# Fitting a minibinder to a hemerythrin domain

A histidine sits on a helix of our target, one turn from a glutamate and one turn from a methionine, putting a polar ring between charge and grease. The target is the hemerythrin HHE cation binding region from Nitrospira moscoviensis, and the binder is a 78-residue helical miniprotein.

Target sequence: MDEGMEMETENPIEMLKEDHQAVQDLFSRFEEADNRSRQRIADEALMMLEIHAKLEEDVVYPAIREGVGDDEMIDEALEEHHVATMLIKELHKMKPKDERYAAKFKVLSEMVRHHIEEEENETFPQAEKADIDWSEVGREATKMREKLMRKMGGGQQRKKAA

Starting binder: MSDEEFEEEVADIIREARELLARAKRESGPGRRRALEEAFDNFVQDVLDIIDNNPDFSDDQLRELVSRFRRAVREIVR

Co-folded model of the target and the binder:
């Protein structure tokens, strides 16, 4: 059966906003979870953040930088991504029952909330006013997300590729 | 944490962060990146220490502290 599924080339801003909501839901669920569930919830949130950041860094931010012409805006966003990535790496090295894990995850969650607010209130509105080919950007973003999801999130391998 | 205690701790943390971030302003490439990483690591440790020692440190206080740190970083990037 041919899986040549059509991909909708939607404005990637909506896809990114959906990611924002999904990760914030995971932040809330982490606060309520028991220790075993916390690991799974945190792993999912960290993976979503890593994929989300990569999509923005490699596909969406370059298009916004070119279309808006505001290098400083994007440079600031990239610095925020870097510090969030540092926290993510630290959390990956920690055990979930580490006494400081929950506090560090909370710091990450607050930094991400501030970043999301800036994107949705300033960066994305400016990008939407610019003359950007959102169909092309959206297609590339979708393609990269699918690749990253298989690479980072897939636990099942195709057993008989050859 | 009382408002007065919070402002005293924040002033110290942000002053220290700005000192570390000033190194980033004089650097480029990997040196700037390393200076930012050091300032951020120090900030996170300070926040964790406050949380450990102050069970009444609120979510609103954390948000405000994070907001002030982000402002300090933004000033250096510009």
């Amino acid at each position: 059966m041919d899986e040549g599924m059509e991909m909708e080339t939607e404005n990637p801003i909506e896809m990114l906003k959906e990611d924002h909501q999904a990760v914030q839901d995971l932040f809330s669920r982490f606060e309520e979870a028991d220790n075993r569930s916390r690991q799974r919830i945190a792993d999912e949130a960290l993976m979503m953040l890593e994929i989300h950041a990569k999509l923005e860094e490699d596909v969406v931010y370059p298009a916004i930088r070119e279309g808006v012409g505001d290098d400083e805006m994007i440079d600031e966003a990239l610095e925020e991504h870097h510090v969030a990535t540092m926290l993510i790496k630290e959390l990956h090295k920690m055990k979930p029952k580490d006494e400081r894990y929950a506090a560090k995850f909370k710091v990450l969650s607050e930094m991400v909330r501030h970043h999301i607010e800036e994107e949705e209130n300033e960066t994305f509105p400016q990008a939407e006013k610019a003359d950007i080919d959102w169909s092309e950007v959206g297609r590339e973003a979708t393609k990269m997300r699918e690749k990253l999801m298989r690479k980072m999130g897939g636990g099942q391998q195709r057993k008989k590729a050859a | 944490m009382s408002d007065e205690e919070f402002e005293e701790e924040v002033a110290d943390i942000i002053r220290e962060a700005r000192e570390l971030l000033a190194r980033a302003k004089r650097e480029s490439g990997p040196g700037r990146r390393r200076a930012l990483e050091e300032a951020f690591d120090n900030f996170v440790q300070d926040v964790l220490d406050i949380i450990d020692n102050n069970p009444d440190f609120s979510d609103d206080q954390l948000r405000e502290l994070v907001s002030r740190f982000r402002r300090a970083v933004r000033e250096i990037v510009r």

That histidine is the target's His82, and the binder meets the surrounding surface with its second and third helices. Each mutant is made from the parent sequence, meaning the best design so far, and compared with it. All structures and binding effects here are computed, not measured, and may be mistaken.

## 1. E37L, D59T and R70E

Do these changes raise binding? The binder's Glu37 hydrogen bonds to target His82 and touches Met86. Asp59 forms a salt bridge with target Lys106, and Arg70 with target Glu80 and Glu118.

Prediction: They don't; they lower it sharply.

The mutant cannot be placed reliably on the target. Glu70 would bring negative charge to an acidic patch, a plausible problem, though the other changes also remove polar links.

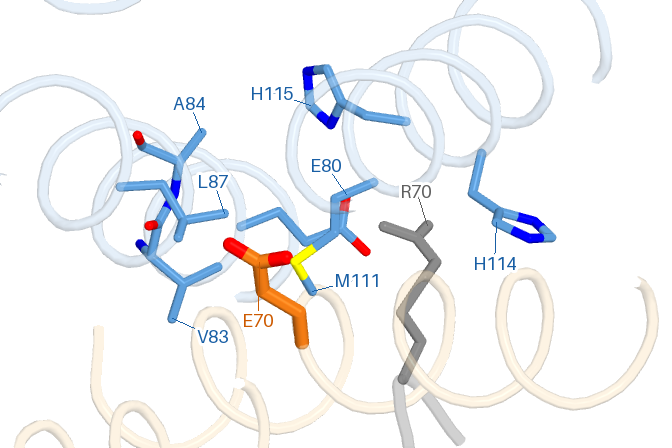
R70E overlaid on the parent's pose near target Glu80, Met111 and His114, with the old side chain gray, the new one orange and target residues blue. Only one of the repeated predictions is pictured each time, with dashes for its possible hydrogen bonds; the discussion ignores those that don't recur across predictions.

## 2. R33E, D52E and V77E

How does this trio alter the interaction? Binder Arg33 hydrogen bonds to target His82, Asp52 pairs with target Arg100, and Val77 rests against target Glu76 and Glu79.

Prediction: The interaction is diminished.

Glu52 keeps its salt bridge, but Glu33 touches His82 without a hydrogen bond, and Glu77 only grazes target Glu72. Adding acids beside the target's glutamates probably hurts.

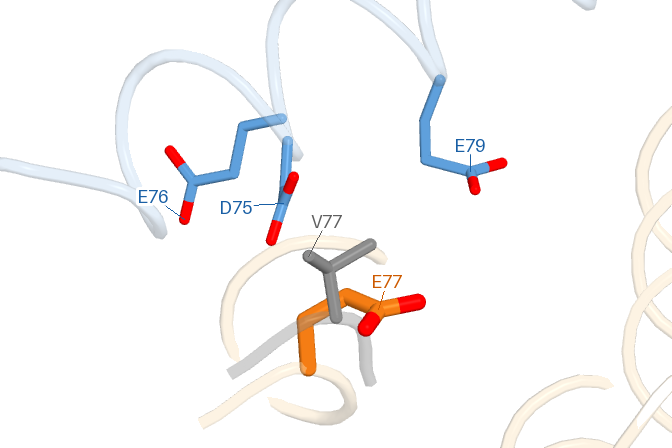
V77E beside target Asp75, Glu76 and Glu79.

## 3. E37D

Is the E37D version a better binder than its parent? Glu37, on the second helix, hydrogen bonds to target His82 and lies against Met86.

Prediction: Yes, it's the better binder.

Asp37 keeps both partners with a side chain one carbon shorter, and binder Arg33 gains a salt bridge to target Glu79. A few peripheral contacts fade, but the shorter acid may let this end of the helix settle more favorably. E37D joins the parent sequence.

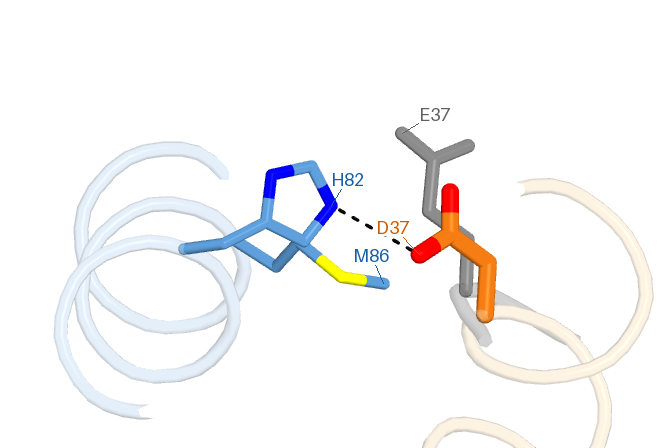
E37D with target His82 and Met86.

## 4. R63K

Is R63K predicted to bind better? Arg63, on the third helix, forms a salt bridge with target Glu110 but also sits near the target's positive Arg113.

Prediction: No, the two are comparable.

Lys63 pairs with target Glu117 instead. Trading one salt bridge for another seems an even exchange, and the parent stays.

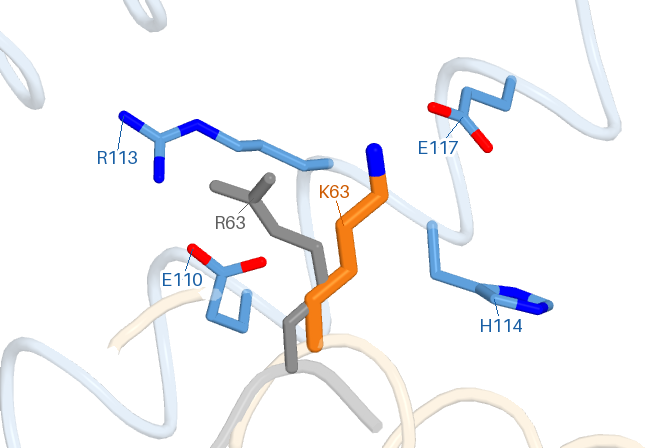
R63K among target Glu110, Arg113, His114 and Glu117.

## 5. R33H, D59W and V66N

Is binding lost with these changes? Binder Arg33 links target Glu79 and His82, Asp59 pairs with target Lys106, and Val66 nestles against target Glu110, Met111 and His114.

Prediction: Yes, binding declines.

Trp59 and Asn66 find hydrogen bonds to target Glu31 and Glu110, respectively. However, the Lys106 salt bridge goes, His33 hardly reaches the target, and binder Asp37 loses His82 and Met86. The new bonds apparently cannot cover those losses.

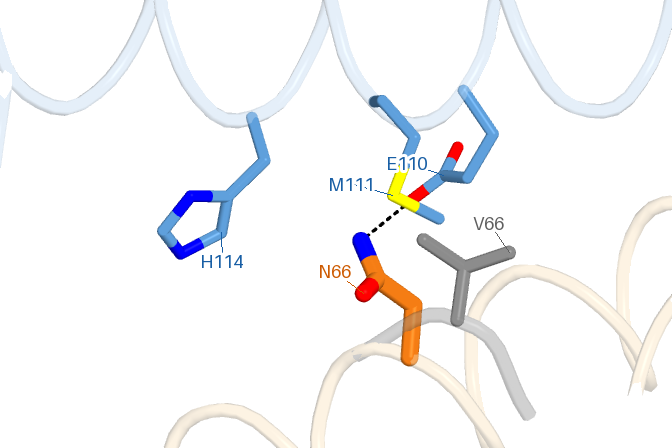
V66N against target Glu110, Met111 and His114.

## 6. D59T, R63V and R74Q

How does this combination rate? All three old residues make salt bridges from the third helix: Asp59 to target Lys106, Arg63 to Glu110, and Arg74 to Glu118.

Prediction: Very harmful, most likely.

No dependable binding pose emerges. Neutralizing these charges together probably removes much of the helix's attraction to the target. D59T also appears in mutant 1, but neither case isolates it.

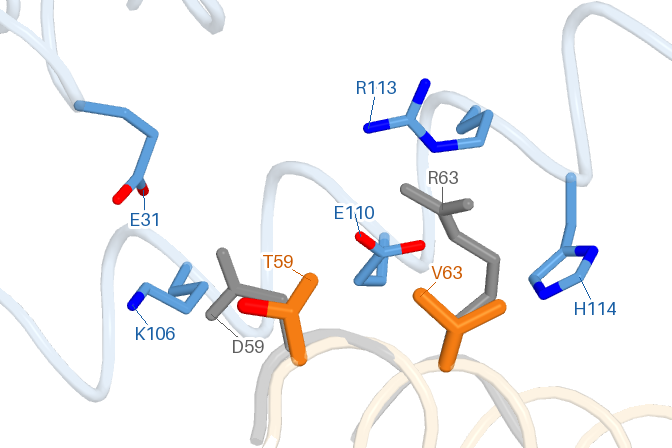
R63V and D59T overlaid on the parent's pose near target Glu31, Lys106, Glu110 and Arg113.

## 7. F40Y, L48F and D52E

Do these larger side chains raise binding? Binder Phe40 covers the target's hydrophobic Val83, Met86, Leu87 and Met111. Leu48 lies along target Arg100, Ala103 and Lys104, while Asp52 pairs with Arg100.

Prediction: They don't; binding falls steeply.

Tyr40 hydrogen bonds to target Glu79 and leaves Leu87 and Met111. Glu52 holds its bridge, but Phe48 and binder Gln45 lose their links to Arg100. Either new aromatic residue could be disturbing the fit.

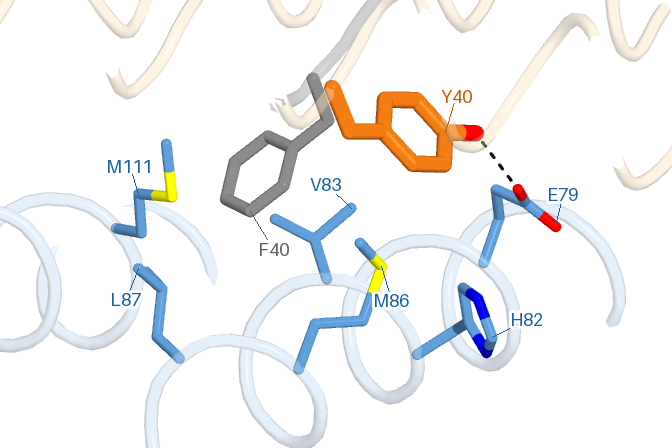
F40Y amid target Glu79, His82, Val83, Met86, Leu87 and Met111.

## 8. D37T, S67Y and R78N

What do these changes do to the interaction? Binder Asp37 hydrogen bonds to target His82 and touches Met86. Ser67 only brushes target His114, as Arg78 does Glu76.

Prediction: The interaction is greatly diminished.

Tyr67 now leans on His114, and Asn78 stays marginal. Thr37 keeps Met86 but loses the His82 hydrogen bond. That loss, and the removal of a positive charge near target acids, may contribute, though the contacts hardly explain so large a drop.

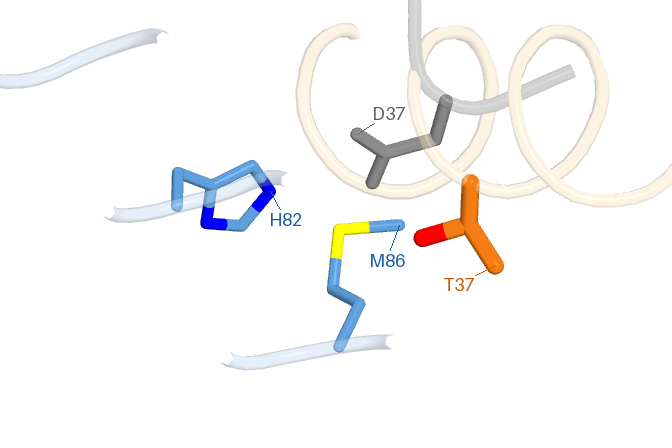
D37T next to target His82 and Met86.

## 9. L48F, R63E and S67K

Is this version a better binder than its parent? Binder Leu48 contacts target Arg100, Ala103 and Lys104, Arg63 pairs with target Glu110, and Ser67 skims target His114.

Prediction: No, it's a far poorer binder.

Glu63 confronts Glu110 with like charge, a likely penalty, while Lys67 adds little contact. Phe48 keeps the same neighbors, but binder Gln45 and Asp49 lose their bonds to Arg100. Gln45 also lets go in mutant 7, hinting that a ring at 48 crowds this corner.

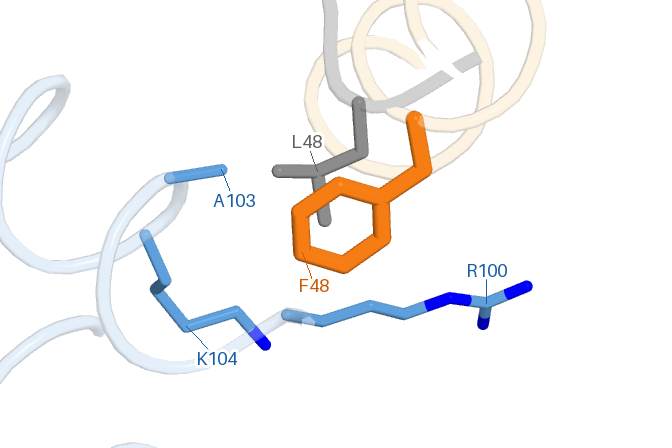
L48F against target Arg100, Ala103 and Lys104.

## 10. R34Y, R63K and R70F

Is this mutant predicted to bind better? Binder Arg34 has no lasting target contact, and Arg63 pairs with target Glu110. Arg70 forms a salt bridge with target Glu80 and hydrogen bonds to the backbone of His114.

Prediction: Yes, it comes out better.

Phe70 gives up those polar bonds to lie against Glu80, Met111 and His114. Binder Phe43 picks up Met111 as Phe40 trades Leu87 and Met111 for His82. Lys63 pairs with target Glu117, and Tyr34 remains out of contact.

Since R63K alone is neutral, the new phenyl ring is the likeliest source of the gain, although it is not isolated here. All three changes enter the parent sequence.

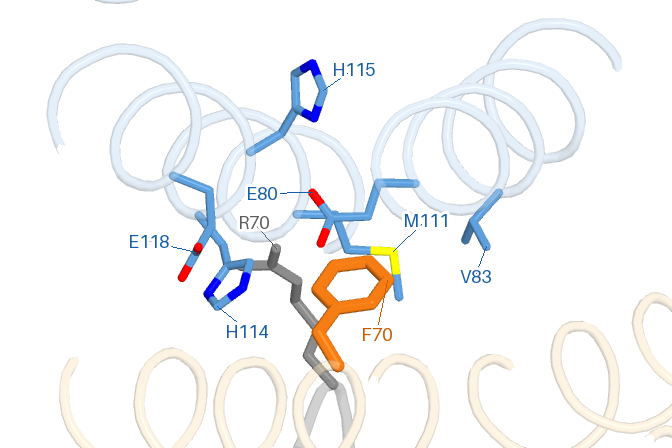
R70F surrounded by target Glu80, Val83, Met111 and His114.

## 11. D37A, D49Q and F70N

Does this set cost binding? Binder Asp37 hydrogen bonds to target His82, Asp49 pairs with target Arg100, and Phe70 spans target Glu80, Met111 and His114.

Prediction: Yes, binding declines sharply.

Ala37 scarcely reaches His82, Gln49 disengages, and Asn70 keeps only His114. Binder Arg33 also loses its bridge to target Glu79. Weakening separate regions at once probably explains the size of the fall.

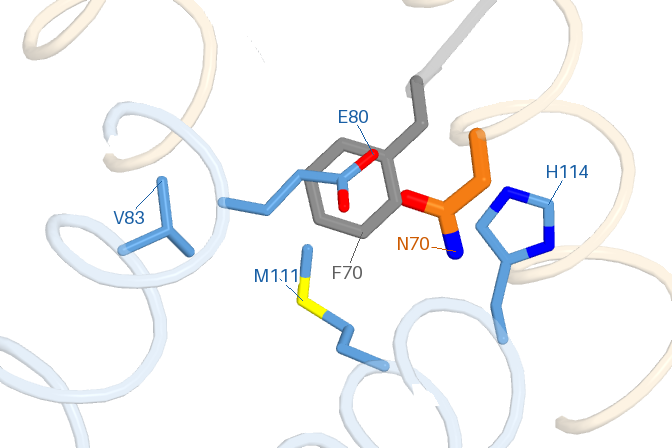
F70N near target Glu80, Val83, Met111 and His114.

## 12. R33L

How does R33L rate as a modification? Arg33, on the second helix, forms a salt bridge with target Glu79 and a hydrogen bond with His82.

Prediction: Harmful, most likely.

Leu33 makes no stable contact, and binder Asp37 slips off target Met86. This single change suggests that arginine's reach and charged tip matter here, in line with the glutamate and histidine mutants.

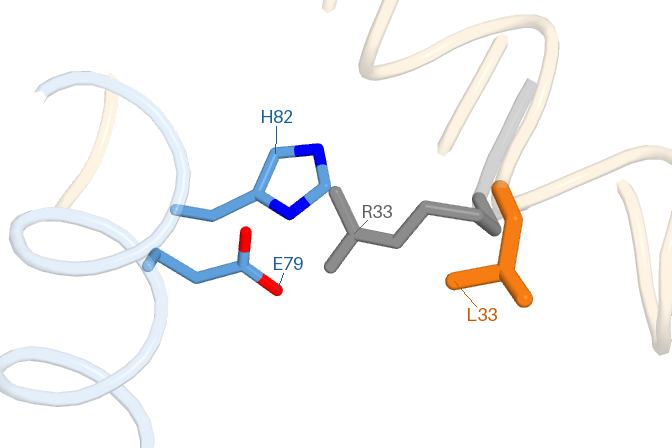
R33L opposite target Glu79 and His82.

## 13. R74K

Does R74K raise binding? Arg74, on the third helix, makes salt bridges with target Glu76, Glu118 and Glu122.

Prediction: It doesn't; binding is flat.

Lys74 still touches Glu76 but bridges only to Glu118. A positive charge in this acidic cluster may matter more than its exact pairings. The parent keeps Arg74.

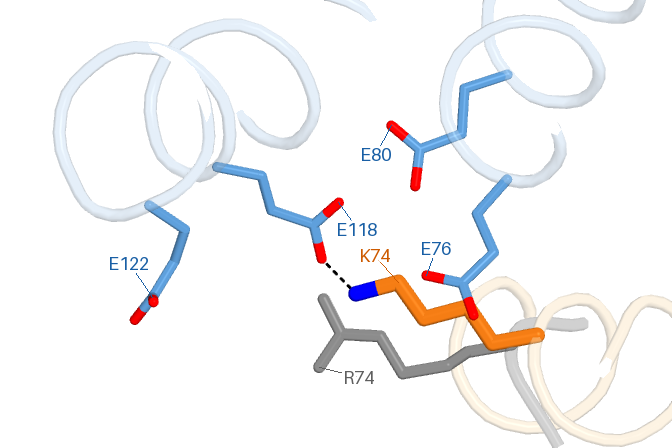
R74K among target Glu76, Glu80, Glu118 and Glu122.

## 14. F70L

How does F70L alter the interaction? The binder's Phe70 ring sits against target Glu80, Met111 and His114.

Prediction: The interaction is diminished.

Leu70 retains Met111 and His114 but no longer reaches Glu80, and a new contact between binder Phe69 and Met111 does not compensate. Hydrophobicity alone seems insufficient; a broad, flat ring probably fills this space better.

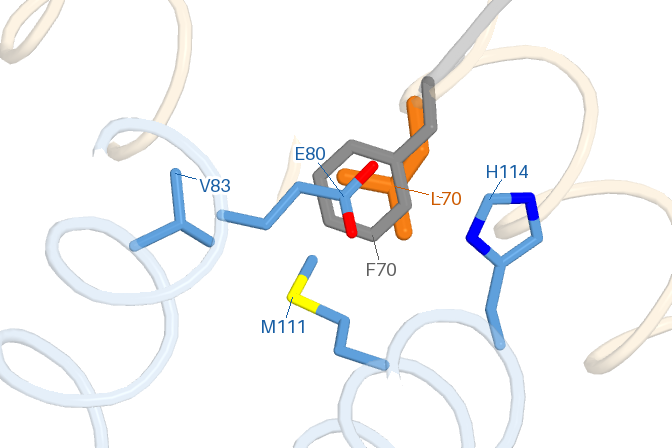
F70L facing target Glu80, Val83, Met111 and His114.

## 15. F43I, I51V and F70M

Does this version bind better than its parent? Binder Phe43 touches target Met111, Ile51 touches target Ala103, and Phe70 contacts target Glu80, Met111 and His114.

Prediction: No, it's a poorer binder.

Met70 keeps the ring's partners, but Ile43 loses contact and Val51 only just reaches Ala103. Binder Phe69 and Val73 gain contacts, yet the smaller side chains probably leave a looser fit. Methionine's own share is unclear.

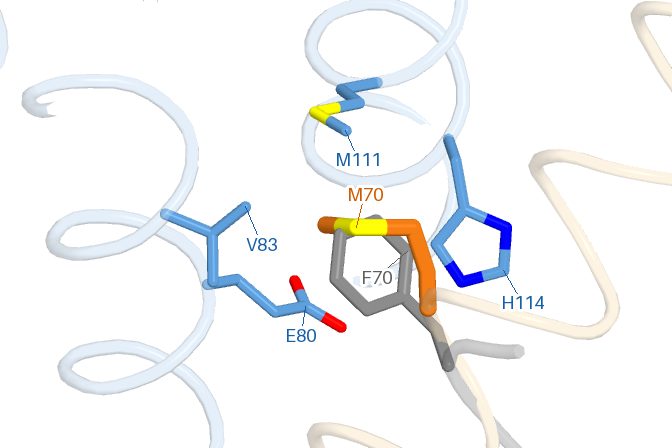
F70M with target Glu80, Val83, Met111 and His114.

## 16. L36Y

Is L36Y predicted to improve on the parent? Leu36, on the second helix, makes only glancing contact with target Glu79.

Prediction: No, it looks comparable.

Tyr36 is just as peripheral, so its ring and hydroxyl apparently find nothing useful to do. The parent keeps Leu36.

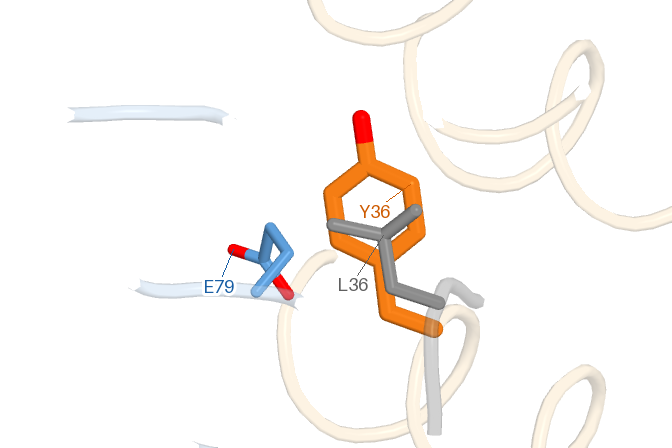
L36Y near target Glu79.

## 17. R33N, V47L and R74K

Is binding lost with this trio? Binder Arg33 holds target Glu79 and His82, Val47 grazes target Val107, and Arg74 bridges target Glu76, Glu118 and Glu122.

Prediction: Yes, binding declines.

Leu47 makes firmer contact with Val107, but binder Ile51 leaves target Ala103. Asn33 disengages, and Lys74 touches Glu76 without any salt bridge. R74K alone is neutral and R33L alone is unfavorable, so losing Arg33 is the leading suspect.

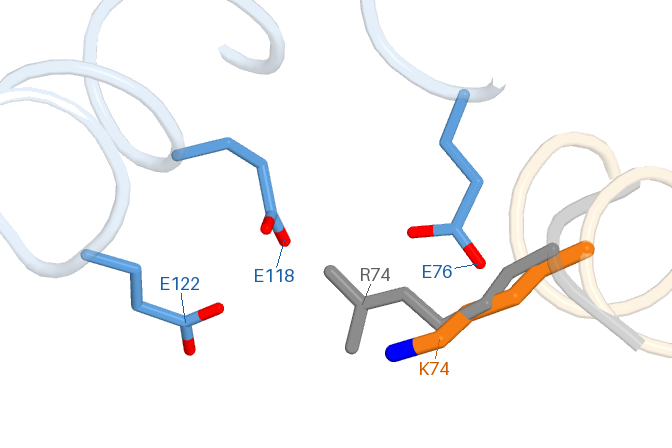
R74K near target Glu76, Glu118 and Glu122.

## What this target wants

The best design is mutant 10, which carries R34Y, E37D, R63K and R70F and is predicted to bind far better than the starting design.

Final binder: MSDEEFEEEVADIIREARELLARAKRESGPGRRYALDEAFDNFVQDVLDIIDNNPDFSDDQLKELVSRFFRAVREIVR

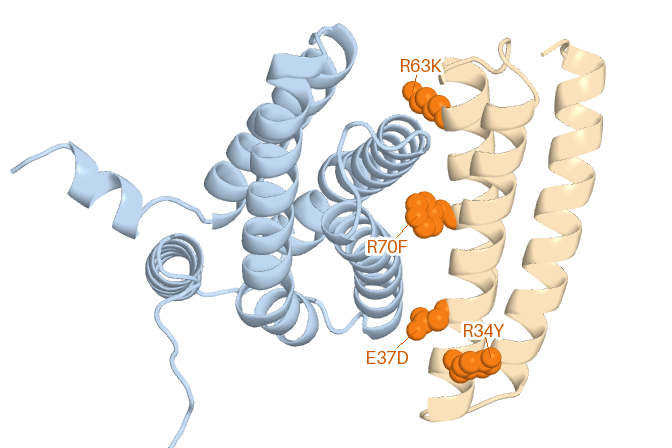
The final complex, with the target pale blue, the binder pale orange and side chains that differ from the start as orange spheres.

The predictions favor a hydrophobic center. Binder Phe40 and Val44 cover the target's Val83, Met86 and Leu87, while Phe43, Val66 and Phe70 gather around Met111. At 70, phenylalanine beats leucine directly. Leu48 and Ile51 extend this surface to target Ala103.

Around that center, they favor matched polar partners. Near target His82, that means arginine at binder position 33 and aspartate, in preference to glutamate, at 37. Binder Asp49 and Asp52 meet target Arg100, and Asp59 meets Lys106. Positions 63 and 74 face target glutamates and accept either arginine or lysine.

The clearest things to avoid are replacing Arg33 and shrinking Phe70. On weaker evidence from combined changes, the predictions also disfavor acids at 63, 70 or 77, stripping charges from the third helix, losing the hydrogen bond at 37, and putting tyrosine at 40 or phenylalanine at 48.